# Substitutions in a minibinder against a NUDIX hydrolase

The target is a NUDIX hydrolase from a Candidatus Saccharibacteria bacterium.

Target sequence: MATAARAIILQDNKILVMRRNKQSGDYYTLVGGRIQDGESPEEGLVREVKEETGLDVTSAQLVFTEEHRAPYNEQLIFLCEIIPREDVALQEYSEEAALNRHDFSIHEPLWVPVRAFSQLPFRTPQLQAAITKALSRGFPDNPIKL

Starting binder sequence: MRFALVLFIIELYPKNGLEFDPESRKLLDDFIDMQEFPGEYSFEDWENMIEKLEEFLEQAAGYLSPEEVEEFRRRLKEFREEYEEANQ

The two are predicted to dock like this:
């Protein structure tokens, strides 16, 4: 069973996203990735956020889950707090940075104004809608299955 | 780790003076996407991708050293085994 963890990170009225550039066009995702064997979901989240942005996650609260097709079953979506920092970049040791250097499937972390989030070409529209709603009404105390 | 096979392939071509044609580039971009969003792809999509990567190896083999061909085969076999274990 494969599980991924994704991070919702807010700072200064902006939300952190990953821009993906492919020949078919750009789209956006949350930062995050697959949890490795032997990691808790939170450990995998912290590692992926560090690799993809350089940010240090200080707390994580599960707010959404999203089921996918077996065997690649589940996305866990965490609302995260960070040590405040504006500059984000793929860390040089990341596999995503290696892909960028070869000009394959460009990955670029960046901050987007919260008010612009709902208009992004987001990879997962159901998650985008849930986040947009939570940005205006508050995030749930207990995780919501999407 | 999750992109180990695709990065091996991407780095192998320039090392041997080869370039990716547009079809090969698209194949590798699709493979990258499948590794990032595996749950968005069907069992058939995964079987088709593995078959295409095997064909890609066979087409490239004549331009690679014997050691590189064996390494490519080994990595592809490992990837197929990981995929088959995940489907159990």
């Amino acid at each position: 069973m494969a599980t991924a963890a994704r991070a919702i990170i807010l700072q200064d009225n902006k939300i952190l996203v990953m821009r993906r550039n492919k020949q078919s066009g750009d789209y956006y995702t949350l930062v995050g990735g697959r949890i490795q064997d032997g990691e808790s979901p939170e450990e995998g989240l912290v590692r992926e956020v560090k690799e993809e942005t350089g940010l240090d996650v200080t707390s994580a609260q599960l707010v959404f889950t999203e089921e996918h097709r077996a065997p690649y079953n589940e996305q866990l979506i965490f609302l995260c707090e960070i040590i405040p920092r504006e500059d984000v970049a793929l860390q040089e040791y990341s596999e995503e940075a290696a892909l960028n250097r070869h000009d394959f499937s460009i990955h670029e972390p960046l901050w987007v104004p919260v008010r612009a989030f709902s208009q992004l070409p987001f990879r997962t529209p159901q998650l985008q809608a849930a986040i947009t709603k939570a940005l205006s009404r508050g995030f749930p105390d207990n995780p919501i299955k999407l | 780790m999750r992109f180990a096979l695709v990065l091996f392939i991407i780095e192998l071509y320039p090392k041997n003076g080869l370039e990716f044609d547009p079809e090969s580039r698209k194949l590798l971009d699709d493979f990258i996407d499948m590794q990032e969003f595996p749950g968005e792809y069907s069992f058939e999509d995964w079987e088709n991708m593995i078959e295409k990567l095997e064909e890609f190896l066979e087409q490239a083999a004549g331009y690679l050293s014997p050691e590189e061909v064996e390494e490519f085969r080994r990595r592809l076999k490992e990837f197929r085994e990981e995929y088959e274990e995940a489907n159990q």

All structures and binding effects here are computed, not measured.

## 1. F37->N + A86->L

Is the F37->N + A86->L variant a poorer binder than its parent, the starting design?

Prediction: No, a better one. Binder loop residue F37 rests against target Y27, T29 and R123; asparagine keeps the R123 contact and hydrogen-bonds to Y27. In binder helix 4, L86 extends alanine's contact with target P71 to Y72 and gains a backbone hydrogen bond with target M1. Either change could help, and this variant becomes the parent.

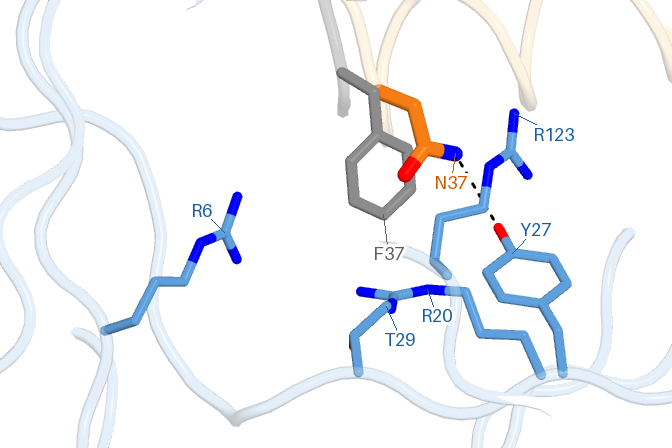
F37->N beside target Y27, T29 and R123, with the old side chain gray, the new one orange and target residues blue. Here and below, any dashes link polar atoms that lie close in one sampled model; the text counts only contacts that most of the models share.

## 2. I10->M + L86->Y

Is I10->M + L86->Y going to bind the target worse?

Prediction: Yes, worse. In binder helix 1, M10 adds target L99 to isoleucine's contacts with H102 and F104. Binder Y86 hydrogen-bonds to target R34 but loses the backbone bond with target M1, and binder E11, I32 and N87 also shed contacts. These losses may outweigh the gains. The parent stays.

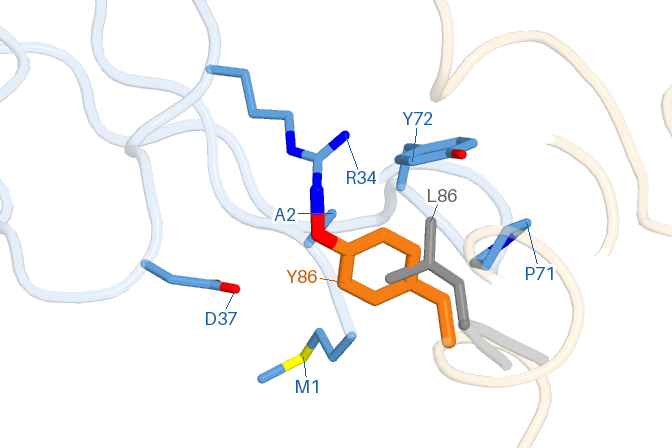
L86->Y among target M1, R34, P71 and Y72.

## 3. M1->Y + E36->L

Should M1->Y + E36->L be considered a downgrade from the parent?

Prediction: Yes, a downgrade. Binder position 1 only grazes target E95 either way. In binder helix 2, E36 forms a salt bridge with target R20 and a hydrogen bond with H107, and leucine can make neither. That is the likelier cause, although binder D33 picks up a bridge to R20. Neither substitution is kept.

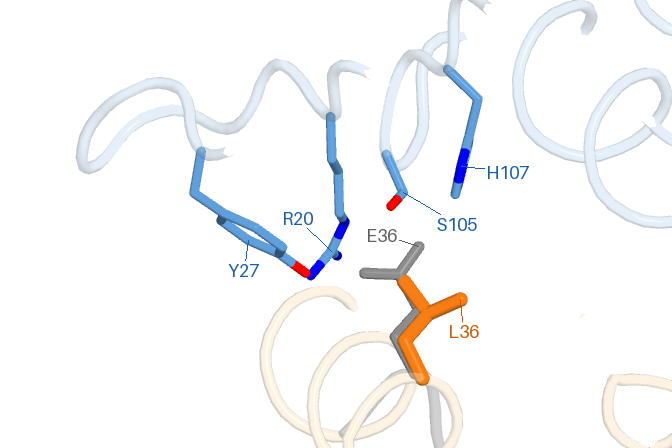
E36->L near target R20, Y27, S105 and H107.

## 4. N37->K

Does the N37->K variant retain less affinity than the parent?

Prediction: Yes, far less. Binder N37 hydrogen-bonds to target Y27 and lies against R123. With lysine, the model finds no reliable binding arrangement, so new contacts cannot be read. Repulsion between lysine and the positive R123 is a plausible explanation. N37 stays.

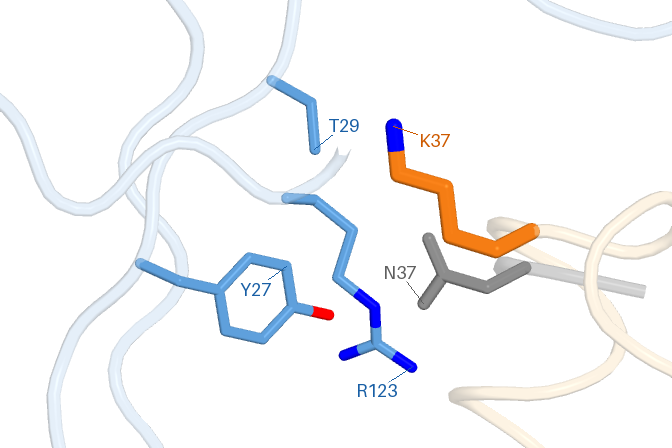
N37->K with target Y27, T29 and R123.

## 5. E11->K + D45->E

Is E11->K + D45->E a poorer binder than the parent?

Prediction: No, a roughly equivalent one. Binder K11 gives up glutamate's hydrogen bond to target H102 but still leans against it, suggesting the bond is dispensable. In binder helix 3, D45 has no lasting target contact, and E45 merely brushes R69. The parent is unchanged.

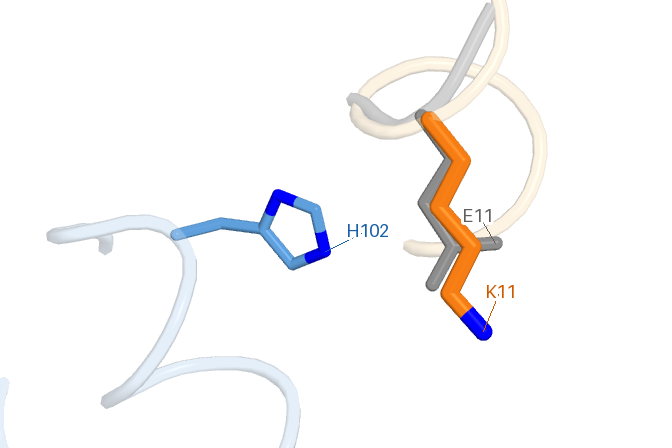
E11->K beside target H102.

## 6. P14->A + L28->I + P38->A + S42->G

Is P14->A + L28->I + P38->A + S42->G going to bind worse?

Prediction: No, better. Binder position 14 stays clear of the target, while 28 and 38 keep their contacts with target F104 and Y72, respectively. Binder G42 skims target A70 and P71 as well as R69, and binder D45 gains a salt bridge to R69. Smaller loop residues may let this region settle, but no substitution is isolated. All four carry forward.

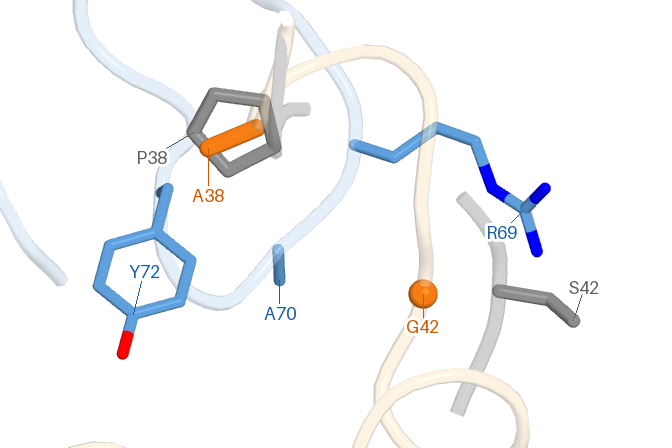
P38->A and S42->G near target R69, A70 and Y72.

## 7. A4->G + F20->L + G39->N + E40->A

Would A4->G + F20->L + G39->N + E40->A be a downgrade?

Prediction: Yes, a downgrade. Binder G4 loses alanine's backbone hydrogen bond to target E95, while L20 still meets target F104. In the binder loop, N39 trades a backbone bond with target R69 for contacts with H68 and Q75, and A40 forfeits the salt bridge to R123. Any of these losses could matter. The parent stays.

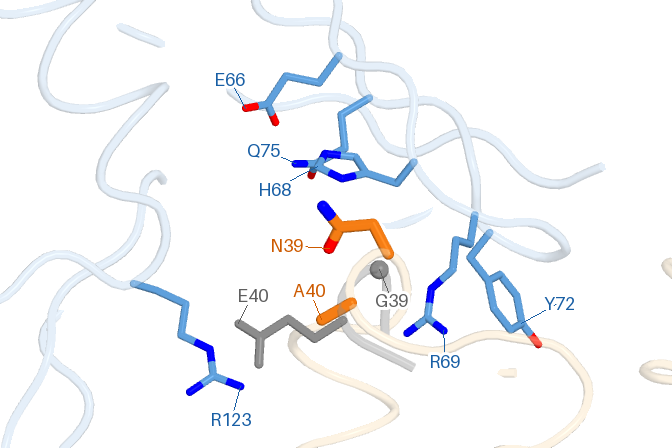
G39->N and E40->A near target H68, R69, Q75 and R123.

## 8. I28->L + L86->F

Does I28->L + L86->F retain less affinity than the parent?

Prediction: No, about the same. Either side chain at binder position 28 sits against target F104. Binder F86 keeps leucine's contacts with target A2, P71 and Y72 and adds R34. Both sites seem to tolerate these hydrophobic exchanges, but neither is adopted.

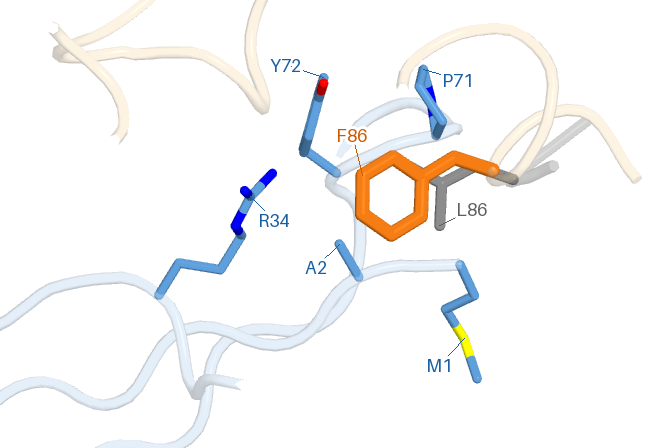
L86->F among target A2, R34, P71 and Y72.

## 9. Y83->L

Is the Y83->L variant a poorer binder than the parent?

Prediction: No, a better one. In binder helix 4, Y83 rests on target P71, which leucine hardly reaches. The contacts do not explain the gain, although it belongs to this substitution alone. L83 carries forward.

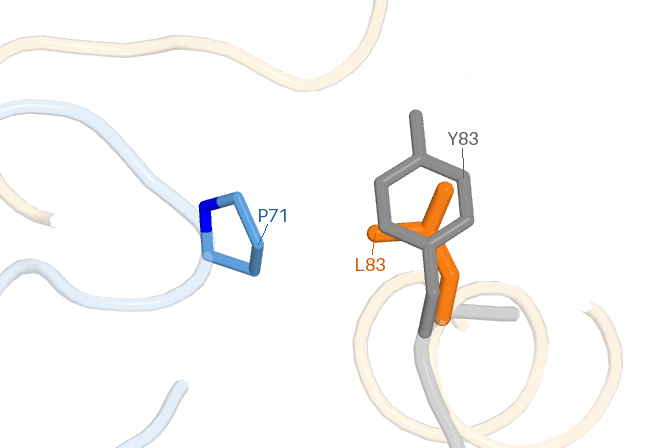
Y83->L beside target P71.

## 10. I32->N + L86->W

Is I32->N + L86->W going to bind the target worse?

Prediction: Yes, far worse. In binder helix 2, I32 lies against target F104; asparagine loses that contact and only brushes L99 and S105. Binder W86 keeps target P71 and Y72 while swapping M1 for A2. A polar residue at a hydrophobic patch is the likelier problem, though tryptophan's bulk may contribute. Both are discarded.

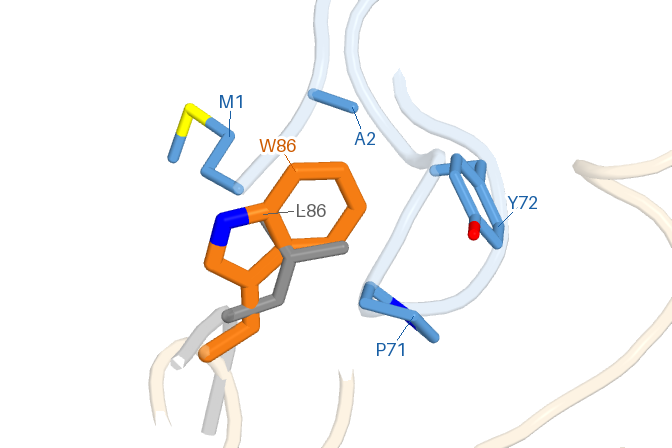
L86->W among target M1, A2, P71 and Y72.

## 11. R2->K + I28->L

Should R2->K + I28->L count as a downgrade?

Prediction: No, essentially a lateral move. Binder K2 loses arginine's salt bridges to target E52 and E96 but keeps the backbone hydrogen bond to E95. Both residues sit near the positive target R6 and R20, which may offset the bridges' value. Binder L28 again meets target F104. The parent stays.

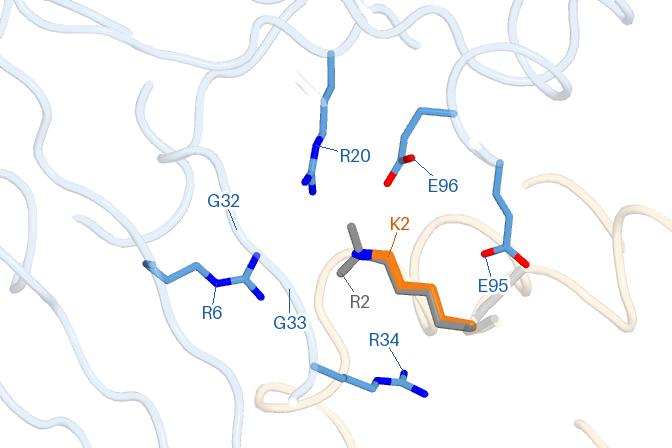
R2->K near target R6, R20, E95 and E96.

## 12. M1->G + Q35->L

Does M1->G + Q35->L retain less affinity than the parent?

Prediction: No, it holds more. Binder G1 preserves the backbone hydrogen bond to target E95, which needs no side chain. In binder helix 2, L35 drops glutamine's hydrogen bond to target R34 and makes no lasting contact. The contacts leave the improvement unexplained. Both substitutions join the parent.

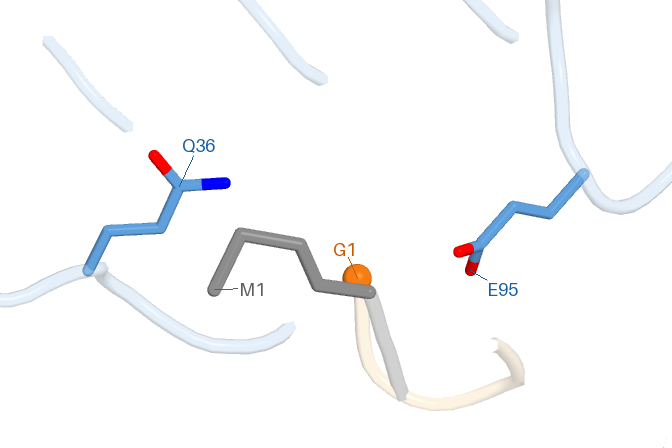
M1->G near target Q36 and E95.

## 13. F3->K + D33->N + E40->Y + L83->K

Is F3->K + D33->N + E40->Y + L83->K a poorer binder?

Prediction: Yes, a far poorer one. Binder K3 replaces phenylalanine's packing against target E96 with a salt bridge and hydrogen-bonds to H107; binder K83 hydrogen-bonds to target Y72. However, binder N33 loses salt bridges to target K22 and R123, and binder Y40 loses another to R123. Removing both acids from this basic patch probably outweighs the new bonds. None is kept.

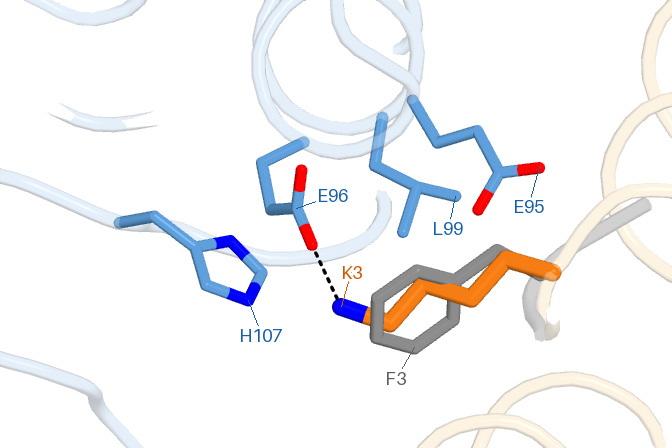
F3->K among target E95, E96, L99 and H107.

## 14. F3->H + N37->Y + G39->Q + L83->V

Is F3->H + N37->Y + G39->Q + L83->V going to bind worse?

Prediction: Yes, worse. Binder H3 keeps phenylalanine's contacts and adds a hydrogen bond to target E95, while V83 only grazes the target. Binder Y37 loses the hydrogen bond to target Y27, and binder Q39 loses the backbone bond with R69. That bond also vanishes in variant 7, suggesting this loop needs glycine's flexibility. The parent stays.

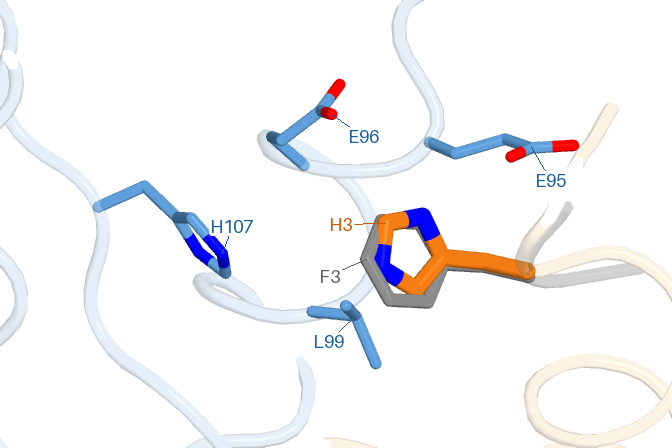
F3->H among target E95, E96, L99 and H107.

## 15. K26->Q + F79->K

Would K26->Q + F79->K be a downgrade from the parent?

Prediction: No, essentially a lateral move. Binder position 26 remains off the interface. In binder helix 4, K79 reaches the target where phenylalanine does not, hydrogen-bonding to Y72 but approaching the positive R34. Binder E82 also gains bonds to both. Attraction and repulsion may cancel, and neither substitution is adopted.

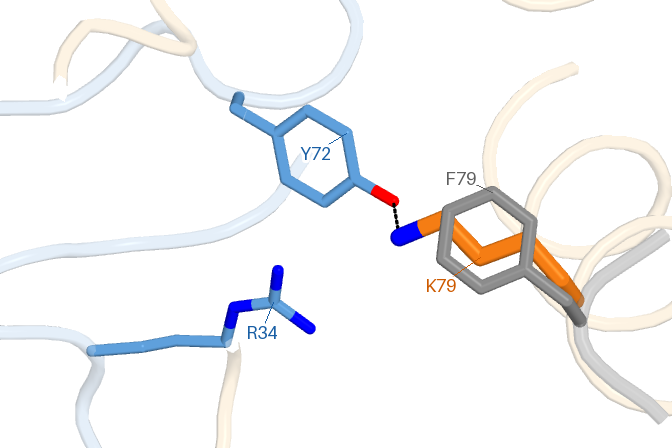
F79->K near target R34 and Y72.

## 16. L7->E + A14->Y + I28->L + F43->K

Does L7->E + A14->Y + I28->L + F43->K retain less affinity?

Prediction: Yes, far less. Binder L7 nestles against target E95, A98 and L99; glutamate loses this packing and puts a like charge near E95. Binder K43 largely gives up phenylalanine's hold on target A70 and P71. Binder Y14 gains contact with target H102, and L28 keeps F104. Charging two hydrophobic contact positions is the likely cause. The parent stays.

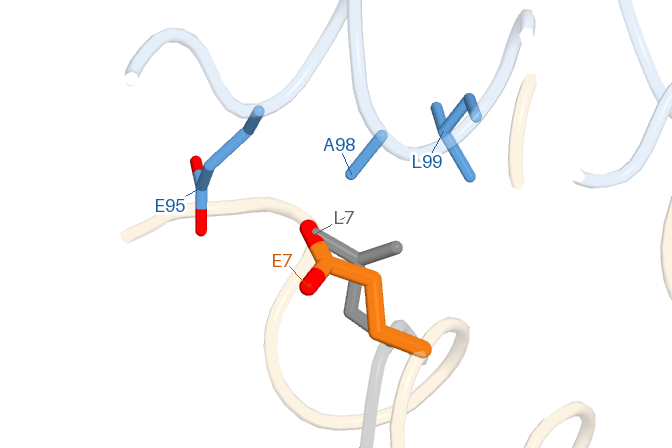
L7->E beside target E95, A98 and L99.

## 17. F79->K

Is the F79->K variant a poorer binder than the parent?

Prediction: No, about equivalent. As in variant 15, binder K79 hydrogen-bonds to target Y72 near the like-charged R34, and binder E82 engages both. Binder L86 loses its backbone bond with target M1. The new bonds appear to bring no net benefit, so F79 stays.

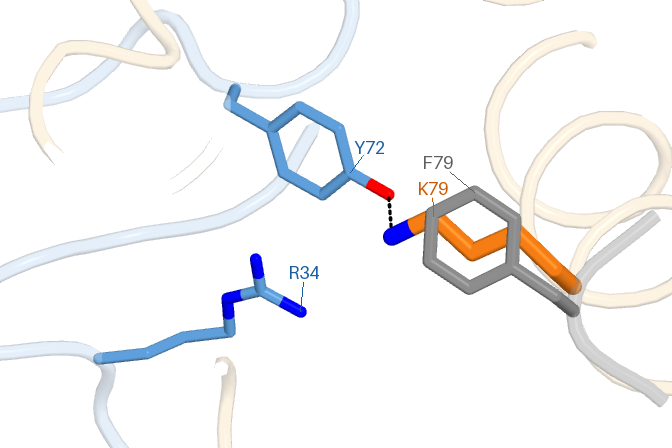
F79->K with target R34 and Y72.

## What the predictions favor

The best design is variant 12, predicted to bind far better than the start, with a confidently modelled interface. It carries M1->G + P14->A + L28->I + Q35->L + F37->N + P38->A + S42->G + Y83->L + A86->L.

Final binder sequence: GRFALVLFIIELYAKNGLEFDPESRKLIDDFIDMLENAGEYGFEDWENMIEKLEEFLEQAAGYLSPEEVEEFRRRLKEFREELEELNQ

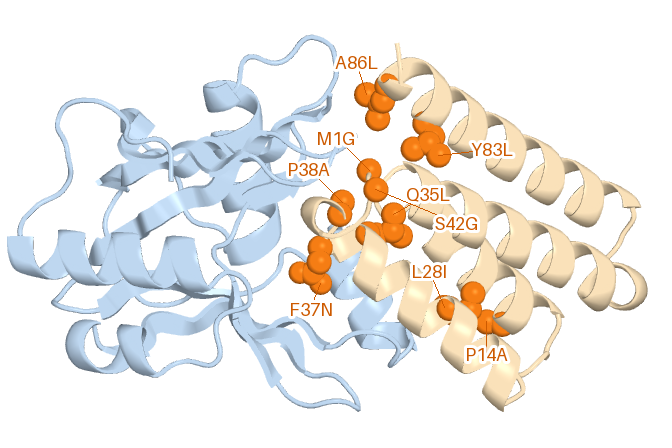
The final complex, with the target pale blue, the binder pale orange and side chains that differ from the start as orange spheres.

Most substitutions come in groups, so advice on individual positions is largely inferred. The predictions favor hydrophobic binder residues at two patches: F3, L7, I10, F20, I28 and I32 along the target surface from E95 to F104, and F43, W46 and L86 around target P71 and Y72. Leucine also serves at binder position 28, and phenylalanine at 86; at 83, leucine is preferred to tyrosine.

They also favor acidic binder residues D33, E36 and E40 facing target K22, R20 and R123, with a neutral N37 hydrogen-bonding to target Y27. Backbone hydrogen bonds run from the binder's N-terminus to target E95 and from binder G39 to target R69.

The modelled results argue against lysine at binder position 37 and, less directly, against removing those acids, enlarging G39, or putting polar or charged side chains at binder positions 7, 32 and 43.